Side-chain recognition between a minibinder and a Mut7-C RNAse domain

A surface that mixes arginines with aromatic and aliphatic side chains sets a binder two tasks at once. Nonpolar groups must be covered closely enough to exclude water, while the charges beside them must keep their water or find polar partners. The site considered here, on a Mut7-C RNAse domain-containing protein from Gammaproteobacteria, is such a surface. All structures and changes in binding described below come from computation, not experiment.

Target sequence: MLPDPHFLADAMLGRLARWLRALGFDTRFDSSLDDPELVTLANAESRILLTRDRHLVTHLQPAQPLLITYDSPIEQLRQVIDACNLEAPRVLFTRCLICNVSLREASGEEVLLQCPHPASLLPEPAMCCPHCRRLYWHGSHTRRMCDTLKKALPGWLQQ

Starting minibinder, 86 residues: QLYTVEQLLAIAKKLQERLPDDGGNLLMLLANLIDVEEVKELAEKAGVELDPEAFVRSMRQLDKESPEAVDRIFNRLERRAKEAAQ

The binder initially relies mostly on its second and fifth helices. The second lies against target Arg18, Trp19, Leu97, Arg144 and Met145, while the fifth meets target residues including Arg15, Arg18, Arg21, Phe29 and Ile98. Each trial mutates the template, meaning the best binder so far, and is compared with it.

1. Met28→Phe is predicted to weaken binding. In the template, this second-helix methionine rests against target Leu97 and Met145, whereas the variant cannot be placed reliably on the target. A rigid ring may fit poorly where a flexible chain can adapt. The starting design remains the template.

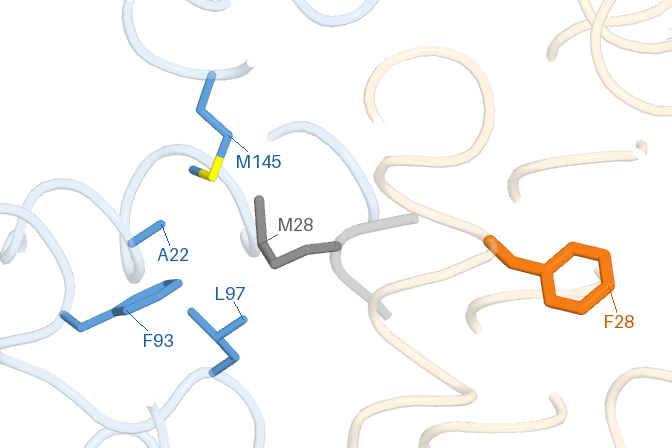
Met28→Phe laid onto the earlier pose near target Leu97 and Met145, with the old side chain gray, the new one orange and target residues blue. In every panel, a dashed line is a polar contact in that particular model; the discussion ignores those that don't recur across predictions.

2. With Asn25→Val + Asn32→Glu, computed binding goes up. Loop residue 25 loses its faint contact with target Trp137 and His141, and second-helix residue 32 leaves target Trp19 to graze Pro73. The binder shifts, bringing its Asp21, Leu26 and Leu29 against target Trp137, His141 and Arg18, respectively, while its Leu27 and Met28 lose contacts. The gain may come from this repositioning, and neither mutation can be credited alone. Both enter the template.

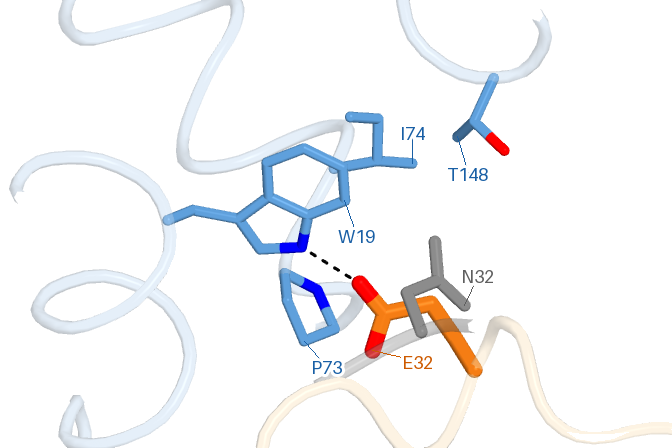
Asn32→Glu, with target Trp19, Pro73, Ile74 and Thr148.

3. Glu38→Gln + Lys82→Tyr scores below the template. On the third helix, Glu38 forms a salt bridge with target Arg144. The neutral glutamine lies against target His141 instead, and binder Asp35 takes over the bridge. On the fifth helix, Tyr82 only brushes target Ile98, which the lysine meets more fully. Either change could account for the decline, and neither is kept.

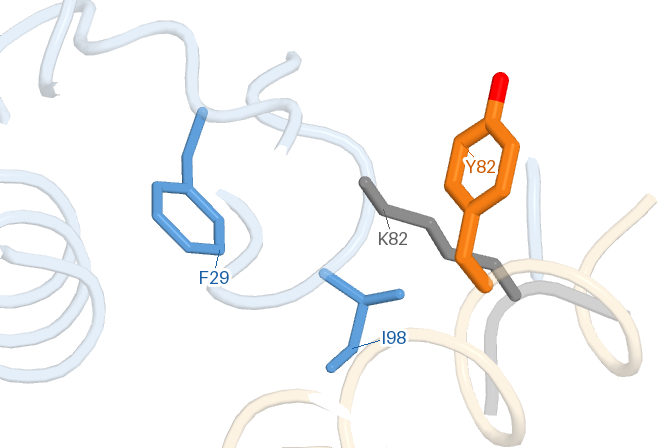
Lys82→Tyr, with target Phe29 and Ile98.

4. Ala81→Tyr is predicted to be neutral. The tyrosine retains this fifth-helix position's contact with target Ile98 and also reaches Arg134. Binder Leu26 moves from target His141 to Ile98, Arg134 and Tyr136, while binder Asp21 leaves target Trp137. Gains and losses appear to cancel, and the template keeps alanine.

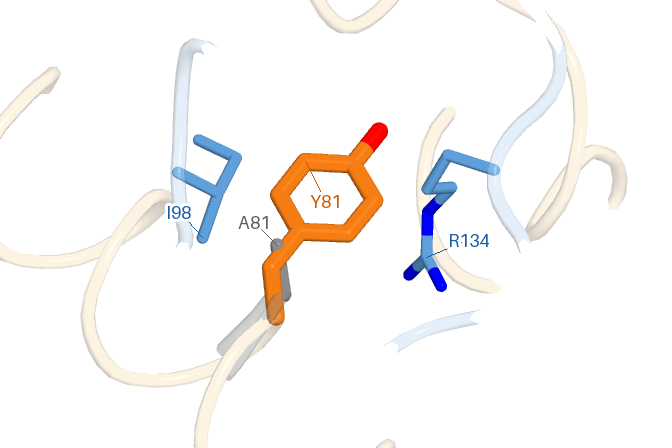
Ala81→Tyr, with target Ile98 and Arg134.

5. Computed binding goes down sharply with Val70→Gln. The fifth-helix valine sits against target Arg15, and with glutamine no dependable binding arrangement emerges. Arginine has a hydrocarbon stem as well as a charged tip, so a compact nonpolar neighbor may suit it better here than a longer amide that needs hydrogen bonds of its own. Valine stays.

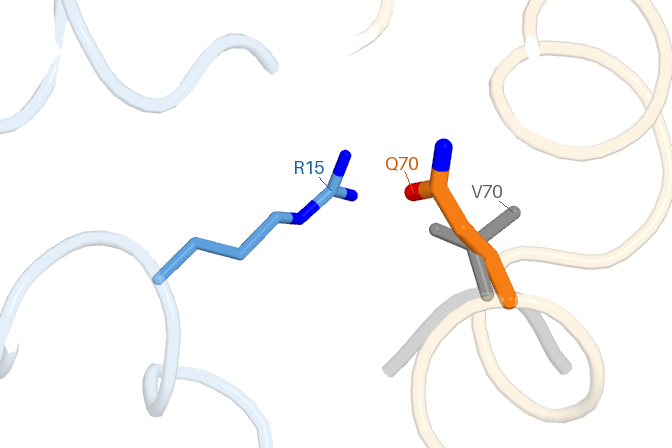
Val70→Gln laid onto the earlier pose, beside target Arg15.

6. Asp21→Asn + Glu32→Asn is predicted to be deleterious. Binder loop residue 21 exchanges target Trp137 for Gln114, and residue 32 loses its light touch on target Pro73. As the binder shifts, its Asp35 and Glu38 gain hydrogen bonds to target Ser140, but its Leu26, Leu29 and Leu30 lose packing contacts. Two negative charges disappear together, so their effects cannot be separated. The template is unchanged.

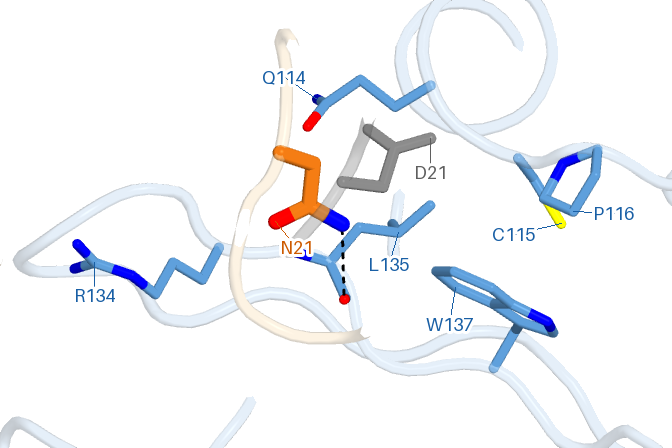
Asp21→Asn, with target Gln114, Arg134, Leu135 and Trp137.

7. Lys82→Met is predicted to weaken binding. Methionine removes a positive charge from the vicinity of target Arg21 and preserves the contact with target Ile98, so the local contacts do not explain the result. Elsewhere, binder Leu29 parts from target Arg18. Relieving an apparent repulsion need not help the complex as a whole, and lysine is retained.

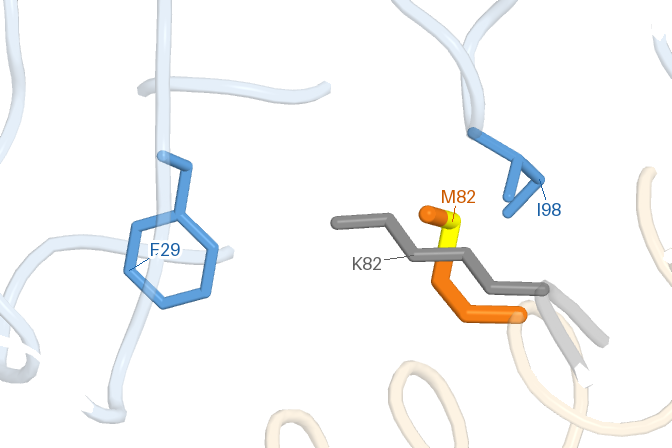
Lys82→Met, with target Phe29 and Ile98.

8. Asn75→Trp + Ala81→Tyr scores far below the template. The original fifth-helix residues touch target Phe29 and Ile98, respectively, but the variant's position is too uncertain to assign contacts. Since Tyr81 alone is neutral on this template, suspicion falls on Trp75, or on its combination with the tyrosine. An indole may be too large for the space beside target Phe29. Both mutations are dropped.

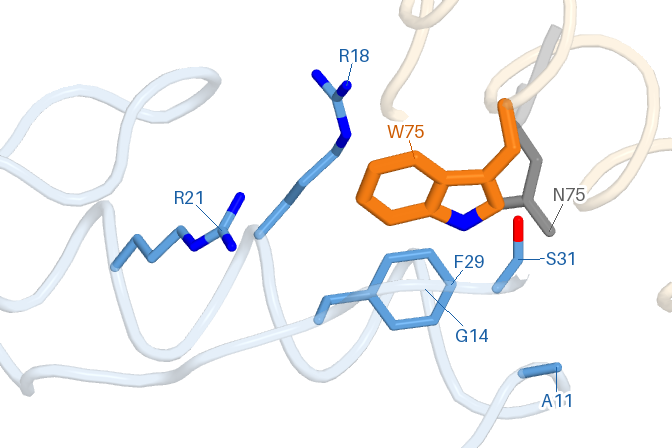
Asn75→Trp, with target Ala11, Arg18, Arg21 and Phe29.

9. Leu29→Asp + Asn75→Trp is predicted to be strongly deleterious. In the template, second-helix Leu29 lies along target Arg18 and binder Asn75 against target Phe29. The variant yields no trustworthy complex. Aspartate could in principle pair with the arginine, but it offers little nonpolar surface and is costly to dehydrate. Its effect cannot be separated from the tryptophan's, and the template stands.

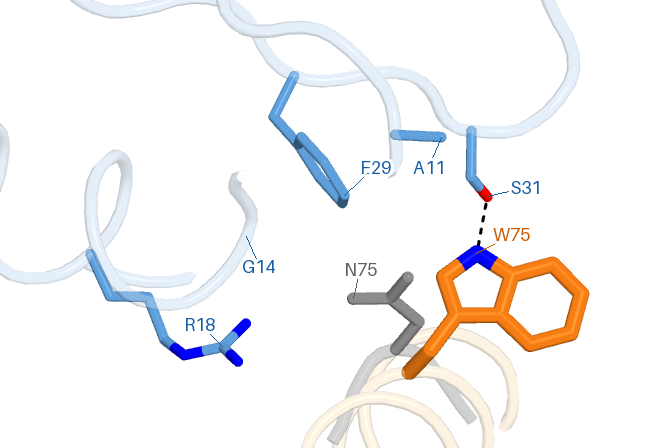
Asn75→Trp, with target Gly14, Arg18, Phe29 and Ser31.

10. With Leu30→Tyr + Pro67→Gln, computed binding goes down steeply. Second-helix Leu30 nestles against target Trp19 and Met145, while fifth-helix Pro67 just reaches target Arg15. Once both are replaced, the model finds no clear placement for the binder. Tyrosine may crowd the nonpolar patch, or losing proline may alter the local backbone. Neither mutation is carried forward.

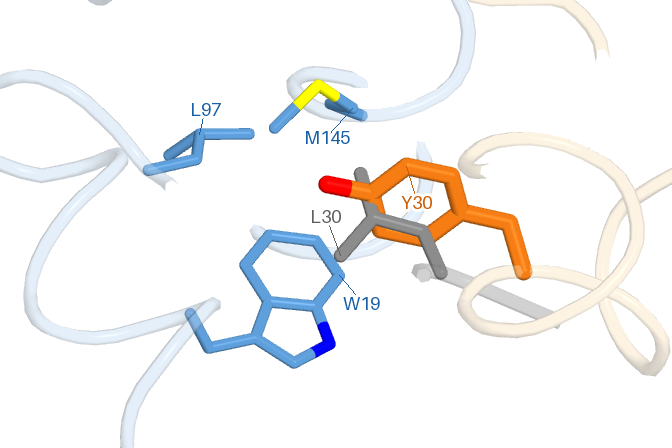
Leu30→Tyr laid onto the earlier pose, with target Trp19, Leu97 and Met145.

11. Asp21→Arg is predicted to strengthen binding greatly. Where the aspartate rests on target Trp137, the arginine forms a salt bridge with target Glu110, lies against Gln114 and Arg133, and hydrogen-bonds to the backbone of Arg133 despite their like charges. The binder shifts, and the backbones of its residues 21 and 23 pair with that of target Leu135, although its Leu26, Leu29 and Leu30 lose contacts. A long, positive hydrogen-bond donor plausibly helps seat the loop along this target strand. The variant becomes the template.

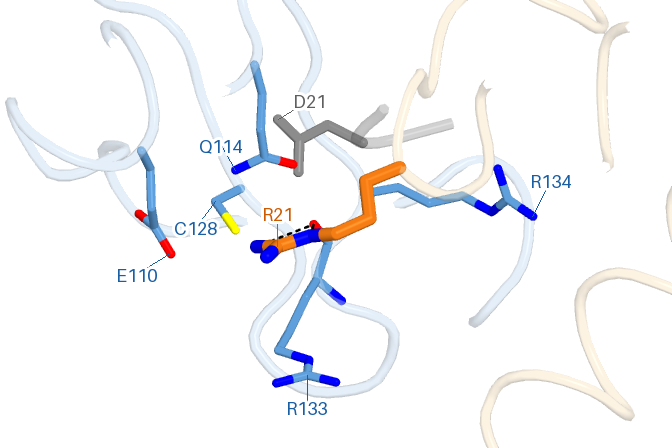
Asp21→Arg, with the old binder laid onto the new pose near target Glu110, Gln114 and Arg133.

12. Arg21→Asn scores below the template. The salt bridge to target Glu110 and the hydrogen bonds from this position give way to glancing contacts with target Gln114, Arg133, Arg134 and Leu135, while binder Leu27 gains target His141. The shorter, neutral amide seems unable to replace arginine's reach and charge, and arginine stays.

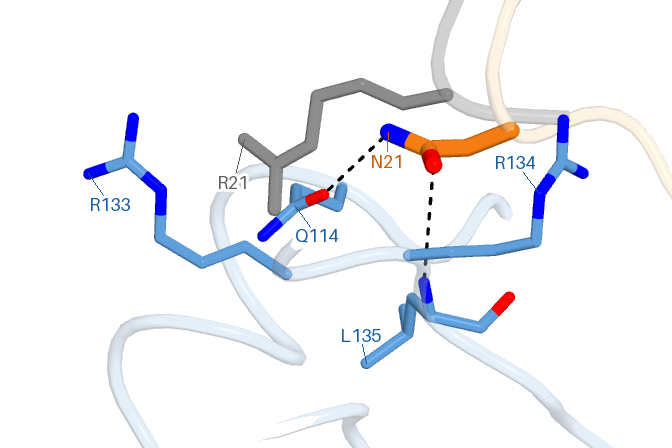
Arg21→Asn, with the old binder laid onto the new pose near target Gln114, Arg133 and Leu135.

13. Leu9→Glu is predicted to be beneficial. Neither side chain at this first-helix position makes lasting contact with the target, so the effect is presumably indirect. Binder Val25 gains target Tyr136, and binder Met28 gains target Arg18 and Met145. Meanwhile, the backbone bond from binder Gly23 to target Leu135 is lost, as is some packing by binder Asp35 and Glu38. How the mutation causes these adjustments is unclear. Glu9 joins the template.

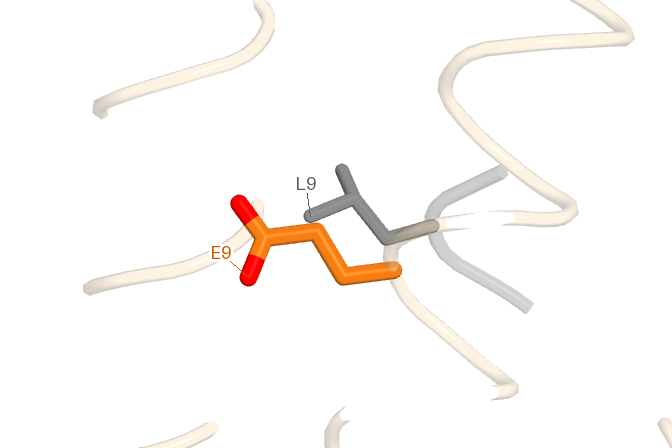
Leu9→Glu, with no target residue near enough to be drawn.

14. Computed binding goes down markedly with Leu33→Ala + Ala81→Thr. Second-helix Leu33 covers target Arg144 and Met145 and hydrogen-bonds to that arginine through its backbone, whereas alanine keeps only the methionine contact. Thr81 retains target Ile98 and adds Cys132 and a hydrogen bond to Arg134, but binder Glu32 loses its packing against target Arg15 and Pro73. A looser second helix is a plausible cause, though neither mutation is tested alone. Both are set aside.

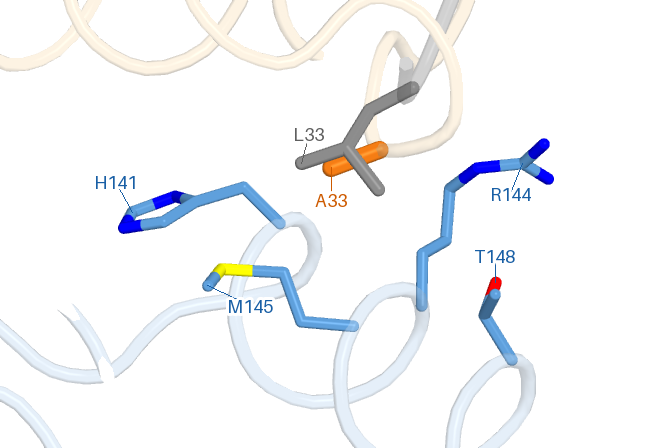
Leu33→Ala, with target His141, Arg144, Met145 and Thr148.

15. Arg21→Glu + Leu29→Phe is predicted to weaken binding greatly. In the current template, binder Arg21 touches only target Gln114. Glutamate instead meets target Arg133 and pairs its backbone with Leu135. Binder residue 29 goes from skimming target His141 and Arg144 to resting on Arg18 and Ile98, while binder Val25 loses target Tyr136 and His141, and binder Leu27 loses target Arg18. Charge reversal, disturbed packing or both may be responsible. The template is retained.

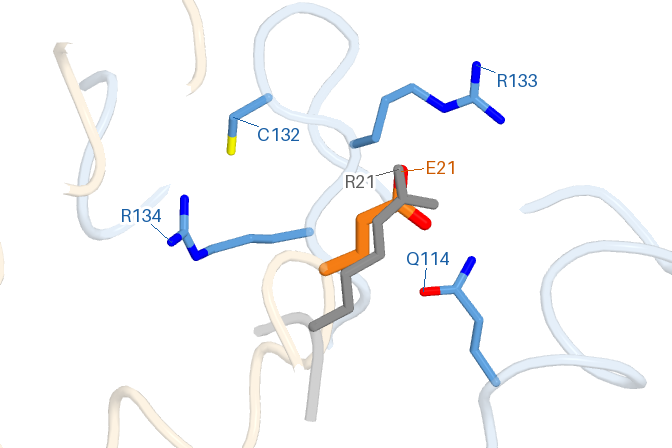
Arg21→Glu, with target Gln114, Cys132, Arg133 and Arg134.

16. Asn75→Trp + Ala81→Trp scores far below the template. Binder Asn75 hydrogen-bonds to the backbone of target Ala11 and fits against Phe29 and Ser31, while binder Ala81 touches target Ile98. With two indoles on the fifth helix, no credible bound structure is obtained. Crowding at position 75 would again fit the result, although Trp81 may contribute. Neither is adopted.

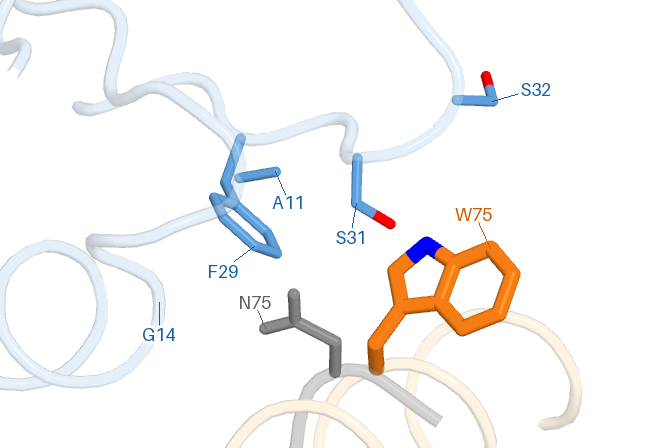
Asn75→Trp, with target Ala11, Phe29, Ser31 and Ser32.

17. Glu38→Leu + Ala81→Tyr is predicted to be highly deleterious. Leucine cannot form the glutamate's salt bridge with target Arg144 and finds no steady partner. Tyr81 keeps target Ile98 and hydrogen-bonds to Arg134, but the binder shifts and its Val25 and Leu27 lose contacts. The missing bridge is a likely cause, with the caveat that the neutral result for Tyr81 comes from an earlier template. The pair is not kept.

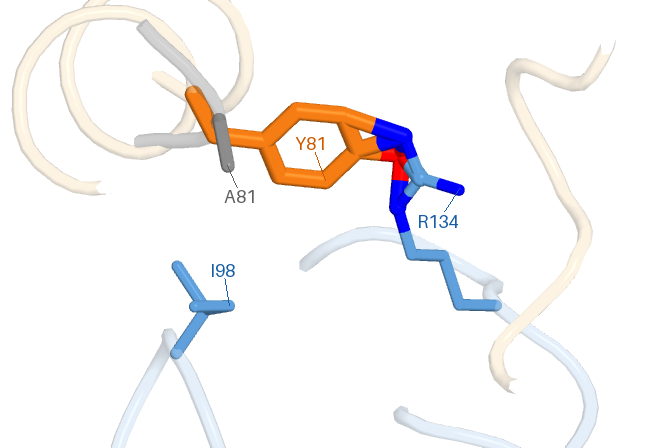
Ala81→Tyr, with target Ile98 and Arg134.

The best design overall is that of trial 13. It carries Leu9→Glu + Asp21→Arg + Asn25→Val + Asn32→Glu, its modelled interface is well defined, and its computed binding is far above that of the starting design.

Final sequence: QLYTVEQLEAIAKKLQERLPRDGGVLLMLLAELIDVEEVKELAEKAGVELDPEAFVRSMRQLDKESPEAVDRIFNRLERRAKEAAQ

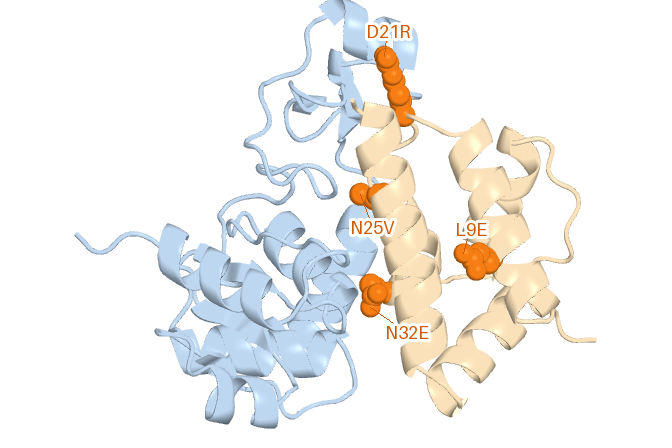
The final complex, with the target pale blue, the binder pale orange and side chains that differ from the start as orange spheres.

Against this target, the predictions favor acidic side chains facing the site's main arginines. Binder Glu32 and Asp63 pair with target Arg15, binder Glu78 with target Arg18 and Arg21, and binder Glu38 with target Arg144. The preference is local, however: arginine does best of the residues tried at binder position 21, although its bridge to target Glu110 is absent from the final model. Glutamate is also favored at binder position 9, outside the interface.

Nonaromatic side chains supply much of the modelled nonpolar contact. Binder Val25 meets target Phe93, Leu97, Tyr136 and His141, while binder Leu27, Met28 and Leu33 together cover target Arg18, Trp19, Leu97, Arg144 and Met145. On the fifth helix, Asn75, Arg79 and Lys82 offer hydrogen bonds to target Ala11, Ser31 and Phe29, respectively, and Ala81 suffices against target Ile98.

The predictions argue against phenylalanine at binder position 28, glutamine for Val70, methionine for Lys82 and asparagine for the binder's Arg21. On the less direct evidence of paired mutations, they also disfavor tryptophan at 75, tyrosine at 30, shortening Leu33 and removing the charge of Glu38.